Researcher: The target is glutaminase (glsA) from Synechocystis sp.: MGIGVNSDPKVVHHQSIPKPNAMAIANYRAITTKQWQTWVEAARLQALNGKLPQYIPQLSLVDPGNFALDIGDQNGIIYEAGDTDLTFSLMSVVKPFLWLYILHHRGWQWAEQKVGDRPSHLPFNSVEQLEQDGGYPRNTMVNSGAICLAGHIPGATIEQRCENFLTWLNHTAQCQLWLDQELLASVHSLPNPRNLAIAHLLAAKGYVEDATLALETYNQLCCLSGCLKDLFKLGLMLQCPQPPLQPDTTARVKATMAKAGLYEMSEAFFRRTGFICKSGVSGLILACLPAPSPTIFACYSPPLNEEGNPVAPLALLEFLAEFTSRN

The starting nanobody, numbered sequentially like the target, is: EVQLVESGGGLVQPGGSLRLSCAASGFTFSSYGMAWYRQAPGKGRELVAGIYSGGSTSYADSVKGRFTISRDNAKNTLYLQMNSLRPEDTAVYYCATSQWLEYGHKYDYWGQGTLVTVSS

Here is the predicted structure of the unmutated complex.
Amino acid sequence: MGIGVNSDPKVVHHQSIPKPNAMAIANYRAITTKQWQTWVEAARLQALNGKLPQYIPQLSLVDPGNFALDIGDQNGIIYEAGDTDLTFSLMSVVKPFLWLYILHHRGWQWAEQKVGDRPSHLPFNSVEQLEQDGGYPRNTMVNSGAICLAGHIPGATIEQRCENFLTWLNHTAQCQLWLDQELLASVHSLPNPRNLAIAHLLAAKGYVEDATLALETYNQLCCLSGCLKDLFKLGLMLQCPQPPLQPDTTARVKATMAKAGLYEMSEAFFRRTGFICKSGVSGLILACLPAPSPTIFACYSPPLNEEGNPVAPLALLEFLAEFTSRN
Amino acid sequence: EVQLVESGGGLVQPGGSLRLSCAASGFTFSSYGMAWYRQAPGKGRELVAGIYSGGSTSYADSVKGRFTISRDNAKNTLYLQMNSLRPEDTAVYYCATSQWLEYGHKYDYWGQGTLVTVSS
């Protein structure tokens, strides 16, 4: 931890000492096209050892070689690669935006009574973690927190609740996301006893009123889909919030992503790189990068590592972190 | 020691075919994804085709329908069948793999390359 007080003292580098947490000014615009191309091809080589998720049939059928990358800021794209017209589901990448929605509409004081902001040390879908915590979800990036928050989206029906969230998100981020009905049917075709147990425990402990409503609303939110342009705009909303979004609200969402956005590796990765990330099992990483101008990394590459994080997007972020720490 | 040795390059007329081979040793071949890359003069390396550890394949758009990647795990050999060759396919072709080693280290391994020239 660098609690933090890294504003003034210089850290003396040794071979055996980790890089300092200095706020190095990253100049992503100085990276040449040839360097980006080299990194992209190396990252895609690493992805050859990744696997598609098996538990959602629609995701197991995609071309594992699909790839799209945007990095940029509010002044435009710095580098773009791959097929940016490819579409994909958000899956877990929706969770930061569900958290943003709840914080924006209900406020922090209400929200902290329903979900915490601590990392989880058990898997993202663990019923056992939720039991140990008395039904209080660890954070909004794990399934228990997301299901809990989904149960609090207003609407008379599940479909209206999803539409209310979708309409707000599209308007606020200027996206064109949609609910992928075919993916939703694929999700419905498979039992998910862990998520069902989570929803019932939340209801039994009073964190949601209706287990079925919470779970099905969550399922629909995970099936929201878009393209790379939409993912980039979602990142831009977090980095450059416009009224009525308050900067403190997006800052809270980013703080949770730093602790929990990459499953078990979240805190270590953030401590080492300063990158604030959320991954999704469709092959997405959305990241907020430190820079003089708030910078967004949006990448799609389906093959996942054993933790469920996309291999090529992580490799690119590692190359980028190494490059910026040396320059 | 991981070794990747490409063979099968040569001179071929446009519209012709060529089959590249990559002999692999020093690792459990069947456990890792493999790829063919190419590098034309003055350009960076580009991914041509990949075969993933789970058996799926992918191709660059410029070669889809003309090239086929395959592997023979019994012979520890990767193949690239190249059909309907074009002058723009002229390049040095590299066999490559990436491995996750103990303690979280990753290593990229490349062969020395084999030259393919498509010319009248």

Modeller: All structures and binding effects discussed here are predicted, not measured.

Researcher: What does S58T in the binder's CDR2 do?

Modeller: It ranks higher than the start and becomes the incumbent, the design to beat. Ser58 only grazes target Asp63 and Gly65, whereas threonine hydrogen-bonds to Asp63 and rests against Gly65, perhaps because its methyl group orients the hydroxyl. In the framework, Arg45 gains a salt bridge to target Glu41 and Trp110 packs against that glutamate, though Tyr37 loses several contacts.

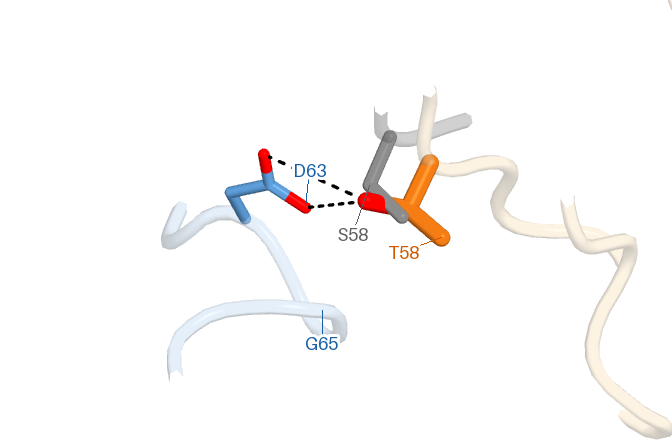
S58T beside target Asp63 and Gly65, with the old side chain gray, the new one orange and target residues blue. These views use one predicted model apiece and draw its polar contacts as dashes; only those that persist from model to model count as bonds in the text.

Researcher: And G54E/T58S, both in CDR2?

Modeller: That variant ranks lower. Binder Gly54 has no lasting contact, and glutamate there merely brushes target Lys51, with no salt bridge. The pose shifts, and Ser58 lacks the bond to target Asp63. That reversion alone could explain the drop.

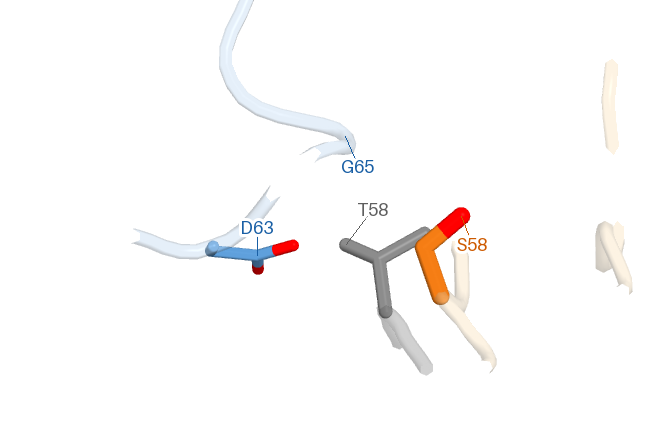
T58S with target Asp63 and Gly65.

Researcher: What about S56R/T58S?

Modeller: It ranks far lower. Binder Ser56 lies against target Pro64 in the incumbent, but this variant cannot be placed reliably. Since the start accommodates Ser58, the long, charged arginine is the likelier cause.

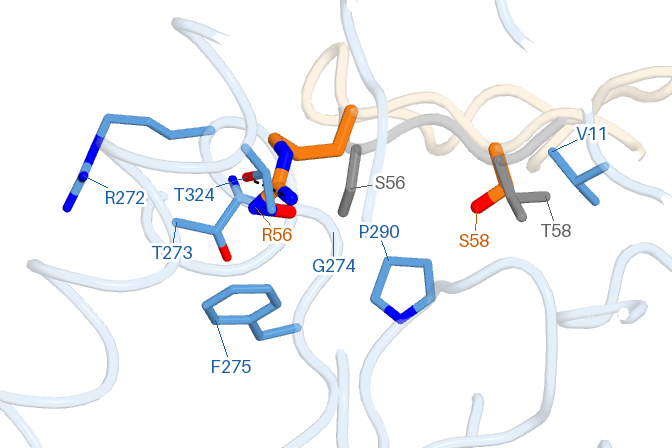
S56R/T58S, with the old binder overlaid on the new pose near target Val11, Arg272 and Phe275.

Researcher: How does Y52F/T58H fare?

Modeller: Far lower than the incumbent, with no trustworthy pose. In CDR2, Tyr52 normally packs against target Ala47, Leu48, Pro64 and Pro303 and hydrogen-bonds to the Pro64 backbone. Phenylalanine lacks its hydroxyl, while histidine puts a bulky ring where Thr58 bonds to target Asp63. Either change, or both, could be responsible.

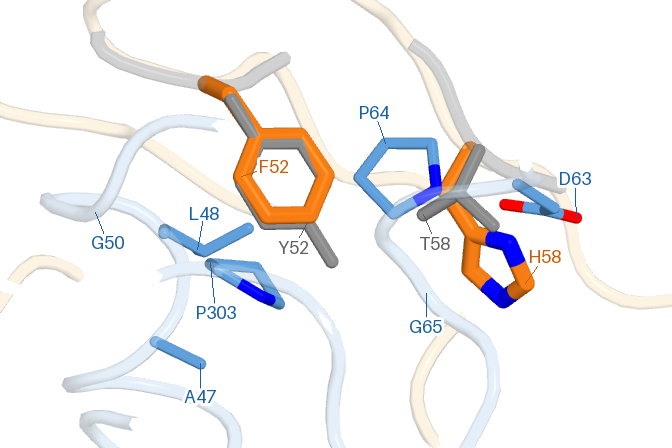
Y52F/T58H among target Ala47, Leu48, Asp63, Pro64 and Pro303.

Researcher: What happens with S56Y/T58S?

Modeller: The variant ranks lower. Tyr56 keeps serine's contact with target Pro64 and also reaches target Leu52, but Ser58 gives up the Asp63 bond. The added packing apparently fails to make up for the reversion.

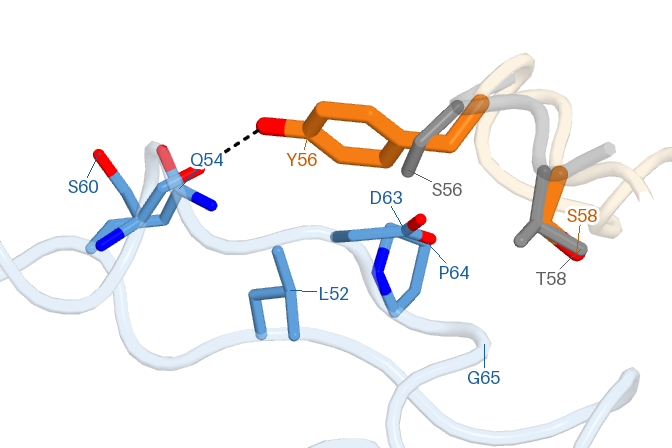
S56Y/T58S near target Leu52, Asp63, Pro64 and Gly65.

Researcher: And G50S/T58S, also in CDR2?

Modeller: This ranks higher and becomes the incumbent. Like glycine, Ser50 only skims target Leu48, but Ser58 now holds the bond to target Asp63, and binder Tyr37 regains its packing against target Leu45. G50S is the sole difference from the start, so it earns the credit. Serine is less flexible than glycine and may steady CDR2.

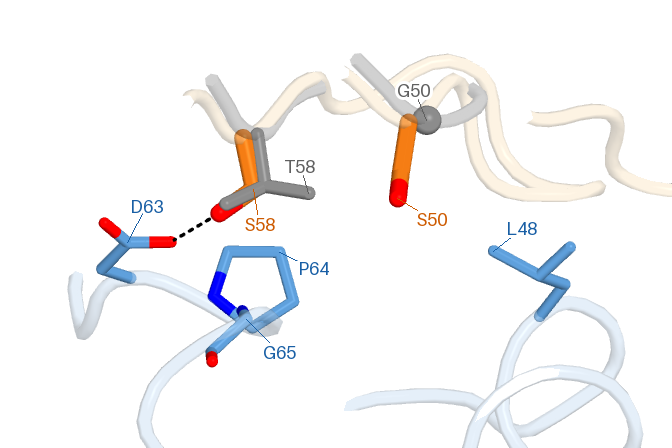
G50S/T58S with target Leu48, Asp63, Pro64 and Gly65.

Researcher: What does S50T do?

Modeller: Threonine ranks lower. It packs against target Leu48 more fully than serine, and binder Ala35 meets that leucine too, but the pose shifts and binder Tyr37 comes off target Leu45. A branched side chain may be too much for this spot.

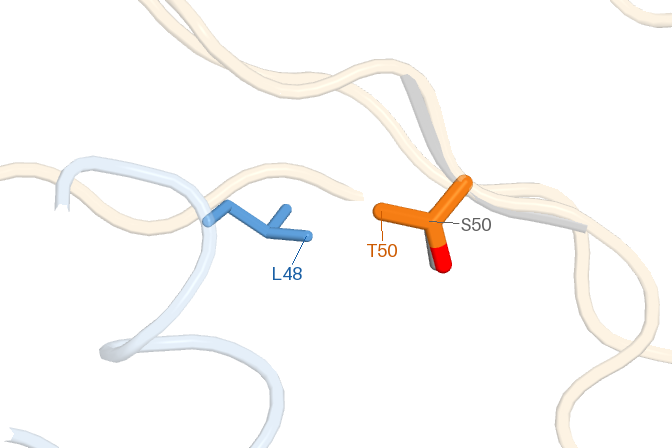
S50T beside target Leu48, with the old binder overlaid on the new pose.

Researcher: In CDR3, what about L101T/K106Y?

Modeller: The pair ranks higher and is carried forward. Position 101 has no steady target contact with either residue. Lys106 hydrogen-bonds to and lies against target Gln46, while tyrosine keeps only the packing, in a shifted pose. A ring may suit the flat glutamine amide, or losing an exposed leucine may help, but neither change is isolated.

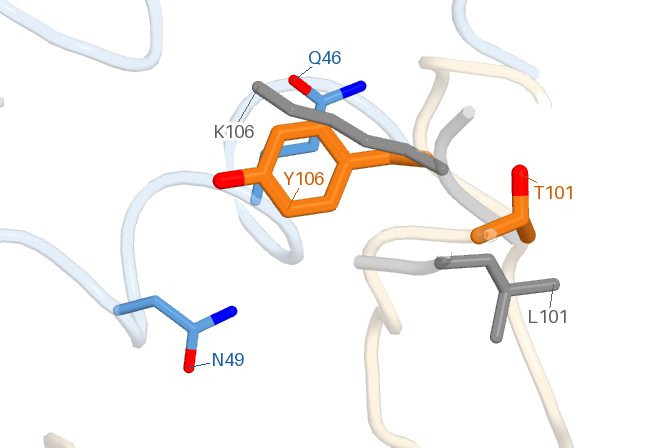
L101T/K106Y near target Gln46 and Asn49.

Researcher: How about S50A/T101L/Y106K?

Modeller: It ranks about level, so the incumbent stays. Ala50 grazes target Leu48 as serine does, Leu101 stays clear of the target, and Lys106 keeps the packing against target Gln46. As the pose shifts, binder Ala35 picks up target Leu48 and binder Ser53 engages target Asn49. Holding level with the CDR3 pair undone suggests that alanine suits position 50.

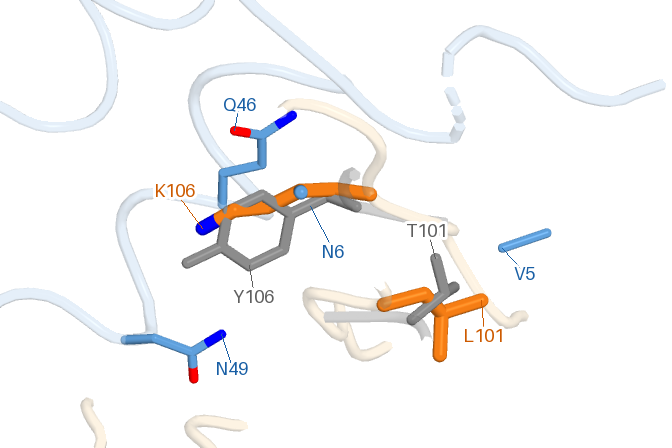
T101L/Y106K with target Val5, Asn6, Gln46 and Asn49.

Researcher: And S50G/T101L/Y106F?

Modeller: That combination ranks lower. Phe106 still lies against target Gln46, Gly50 skims target Leu48, and Leu101 finds no partner. The shifted pose even adds packing elsewhere, so the contacts do not explain the drop. Glycine's return at 50 is a plausible contributor.

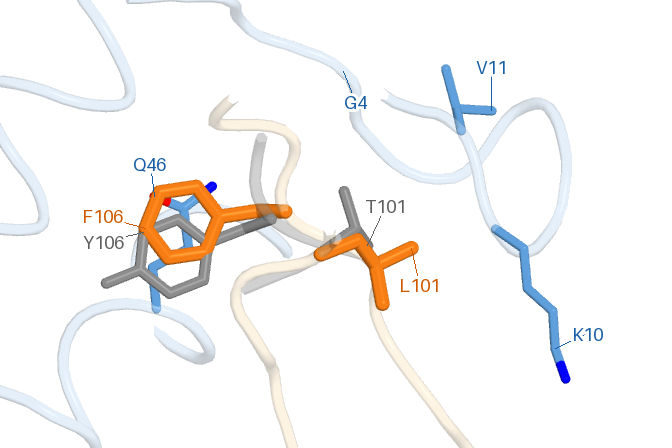
T101L/Y106F near target Gly4, Lys10, Val11 and Gln46, with the old binder overlaid on the new pose.

Researcher: What does W100F in CDR3 do?

Modeller: The ranking is essentially unchanged, and Trp100 stays. Neither ring has a lasting target contact. Binder Ala35 gains packing against target Leu48 while binder Asp61 nears the like-charged target Asp83, effects that may cancel.

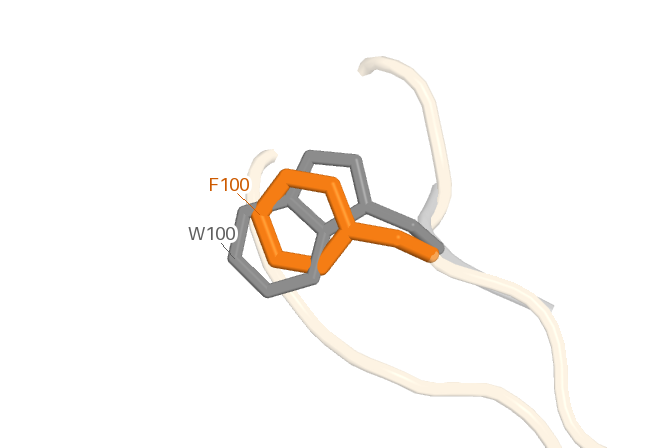
W100F, with no target residue close enough to draw.

Researcher: What about S50G/H105T/Y106W?

Modeller: It probably ranks lower, and is not kept. Unlike histidine, Thr105 in CDR3 reaches the target, bonding to the Asn6 backbone and touching Pro9 and Lys10. Trp106 adds a hydrogen bond to target Gln46 and packing against Asn49, and position 50 still just grazes Leu48. However, binder Tyr52 loses its bond to target Pro64, and binder Tyr37 leaves target Glu41. Those losses may outweigh the gains.

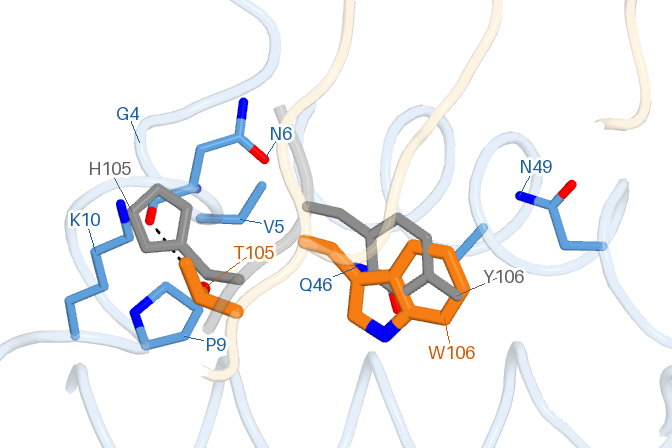
H105T/Y106W with target Asn6, Pro9, Lys10, Gln46 and Asn49.

Researcher: And T101D/H105T/Y106W?

Modeller: This one roughly ties, leaving the incumbent in place. Positions 101 and 105 have no steady contact before or after, and Trp106 again adds a bond to target Gln46, with no evident net benefit. Ser50 is retained here, which fits glycine being a liability in the previous variant, though position 101 also differs.

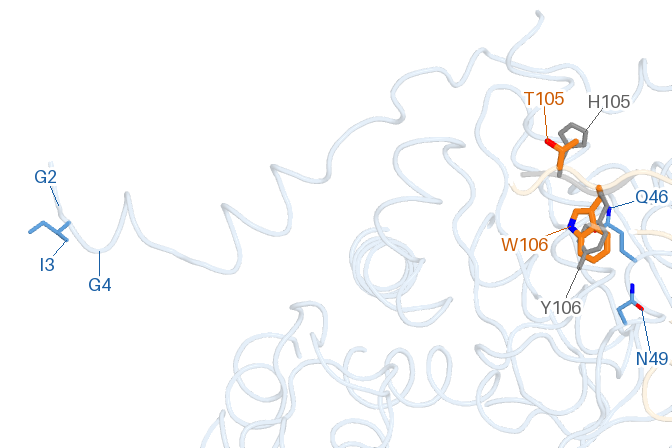
H105T/Y106W near target Gly2, Ile3, Gly4, Gln46 and Asn49.

Researcher: How does W100R fare?

Modeller: Arginine ranks higher, giving a new incumbent. Like tryptophan, it has no persistent target contact. Binder Ala35 gains packing against target Leu48, but that also happens with W100F, so contacts alone do not explain the result. A charged side chain may simply suit an exposed loop position better than an aromatic one.

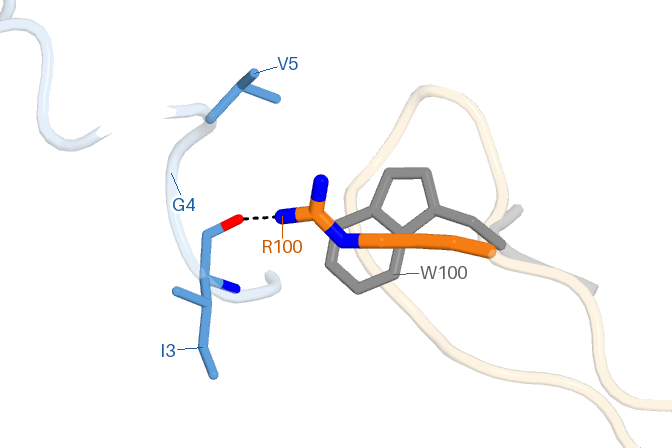
W100R with target Ile3, Gly4 and Val5.

Researcher: What does S50Y do?

Modeller: It ranks far lower. Serine's light touch on target Leu48 gives way to a complex with no dependable pose. Given that even threonine shifts the binder, there is probably no room for a ring.

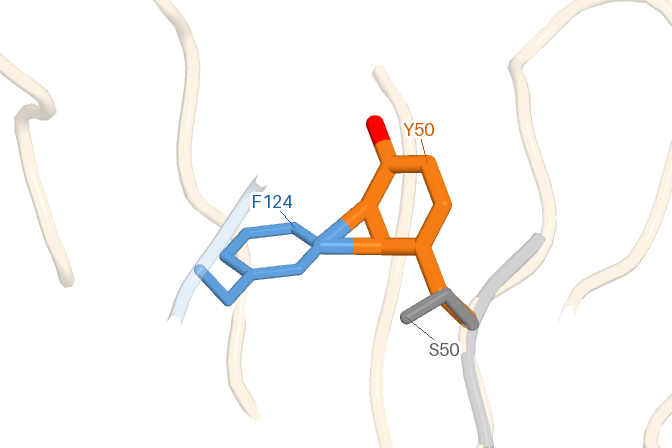
S50Y near target Phe124, with the old binder overlaid on the new pose.

Researcher: Which design is best overall?

Modeller: The one carrying G50S/W100R/L101T/K106Y, which ranks far higher than the start and has a confidently predicted interface: EVQLVESGGGLVQPGGSLRLSCAASGFTFSSYGMAWYRQAPGKGRELVASIYSGGSTSYADSVKGRFTISRDNAKNTLYLQMNSLRPEDTAVYYCATSQRTEYGHYYDYWGQGTLVTVSS

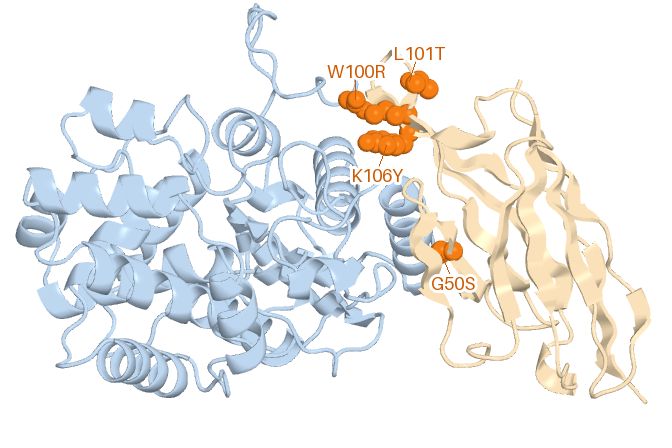
The whole final complex, with the target pale blue, the binder pale orange and side chains that differ from the start as orange spheres.

Researcher: So what does this target want from a binder?

Modeller: The predictions favor covering the target helix from Glu41 to Asn49. Binder Tyr37, Ala96, Ser98, Asp108 and Trp110 surround target Leu45, and binder Arg45 pairs with target Glu41. Binder Ala35 and the Ser53 backbone meet target Leu48, while the Gly33 and Ser98 backbones bond to target Asn49. Binder Tyr52 bridges the helix and the neighboring target loop, supplying a ring for packing and hydrogen bonds to the Pro64 and Gly65 backbone.

Among the binder positions varied, they favor serine or alanine at 50, serine at 56, and a small hydroxyl side chain at 58 that bonds to target Asp63. In CDR3 they favor arginine at 100 and, together with Thr101, tyrosine at 106 against target Gln46. They disfavor glycine, branching or a ring at 50, and every variant with a bulky residue at 56 or 58 ranks lower, though each carries another change. Extra contacts alone do not reliably improve predicted binding, especially when those of binder Tyr37, Tyr52 or position 58 are lost in exchange.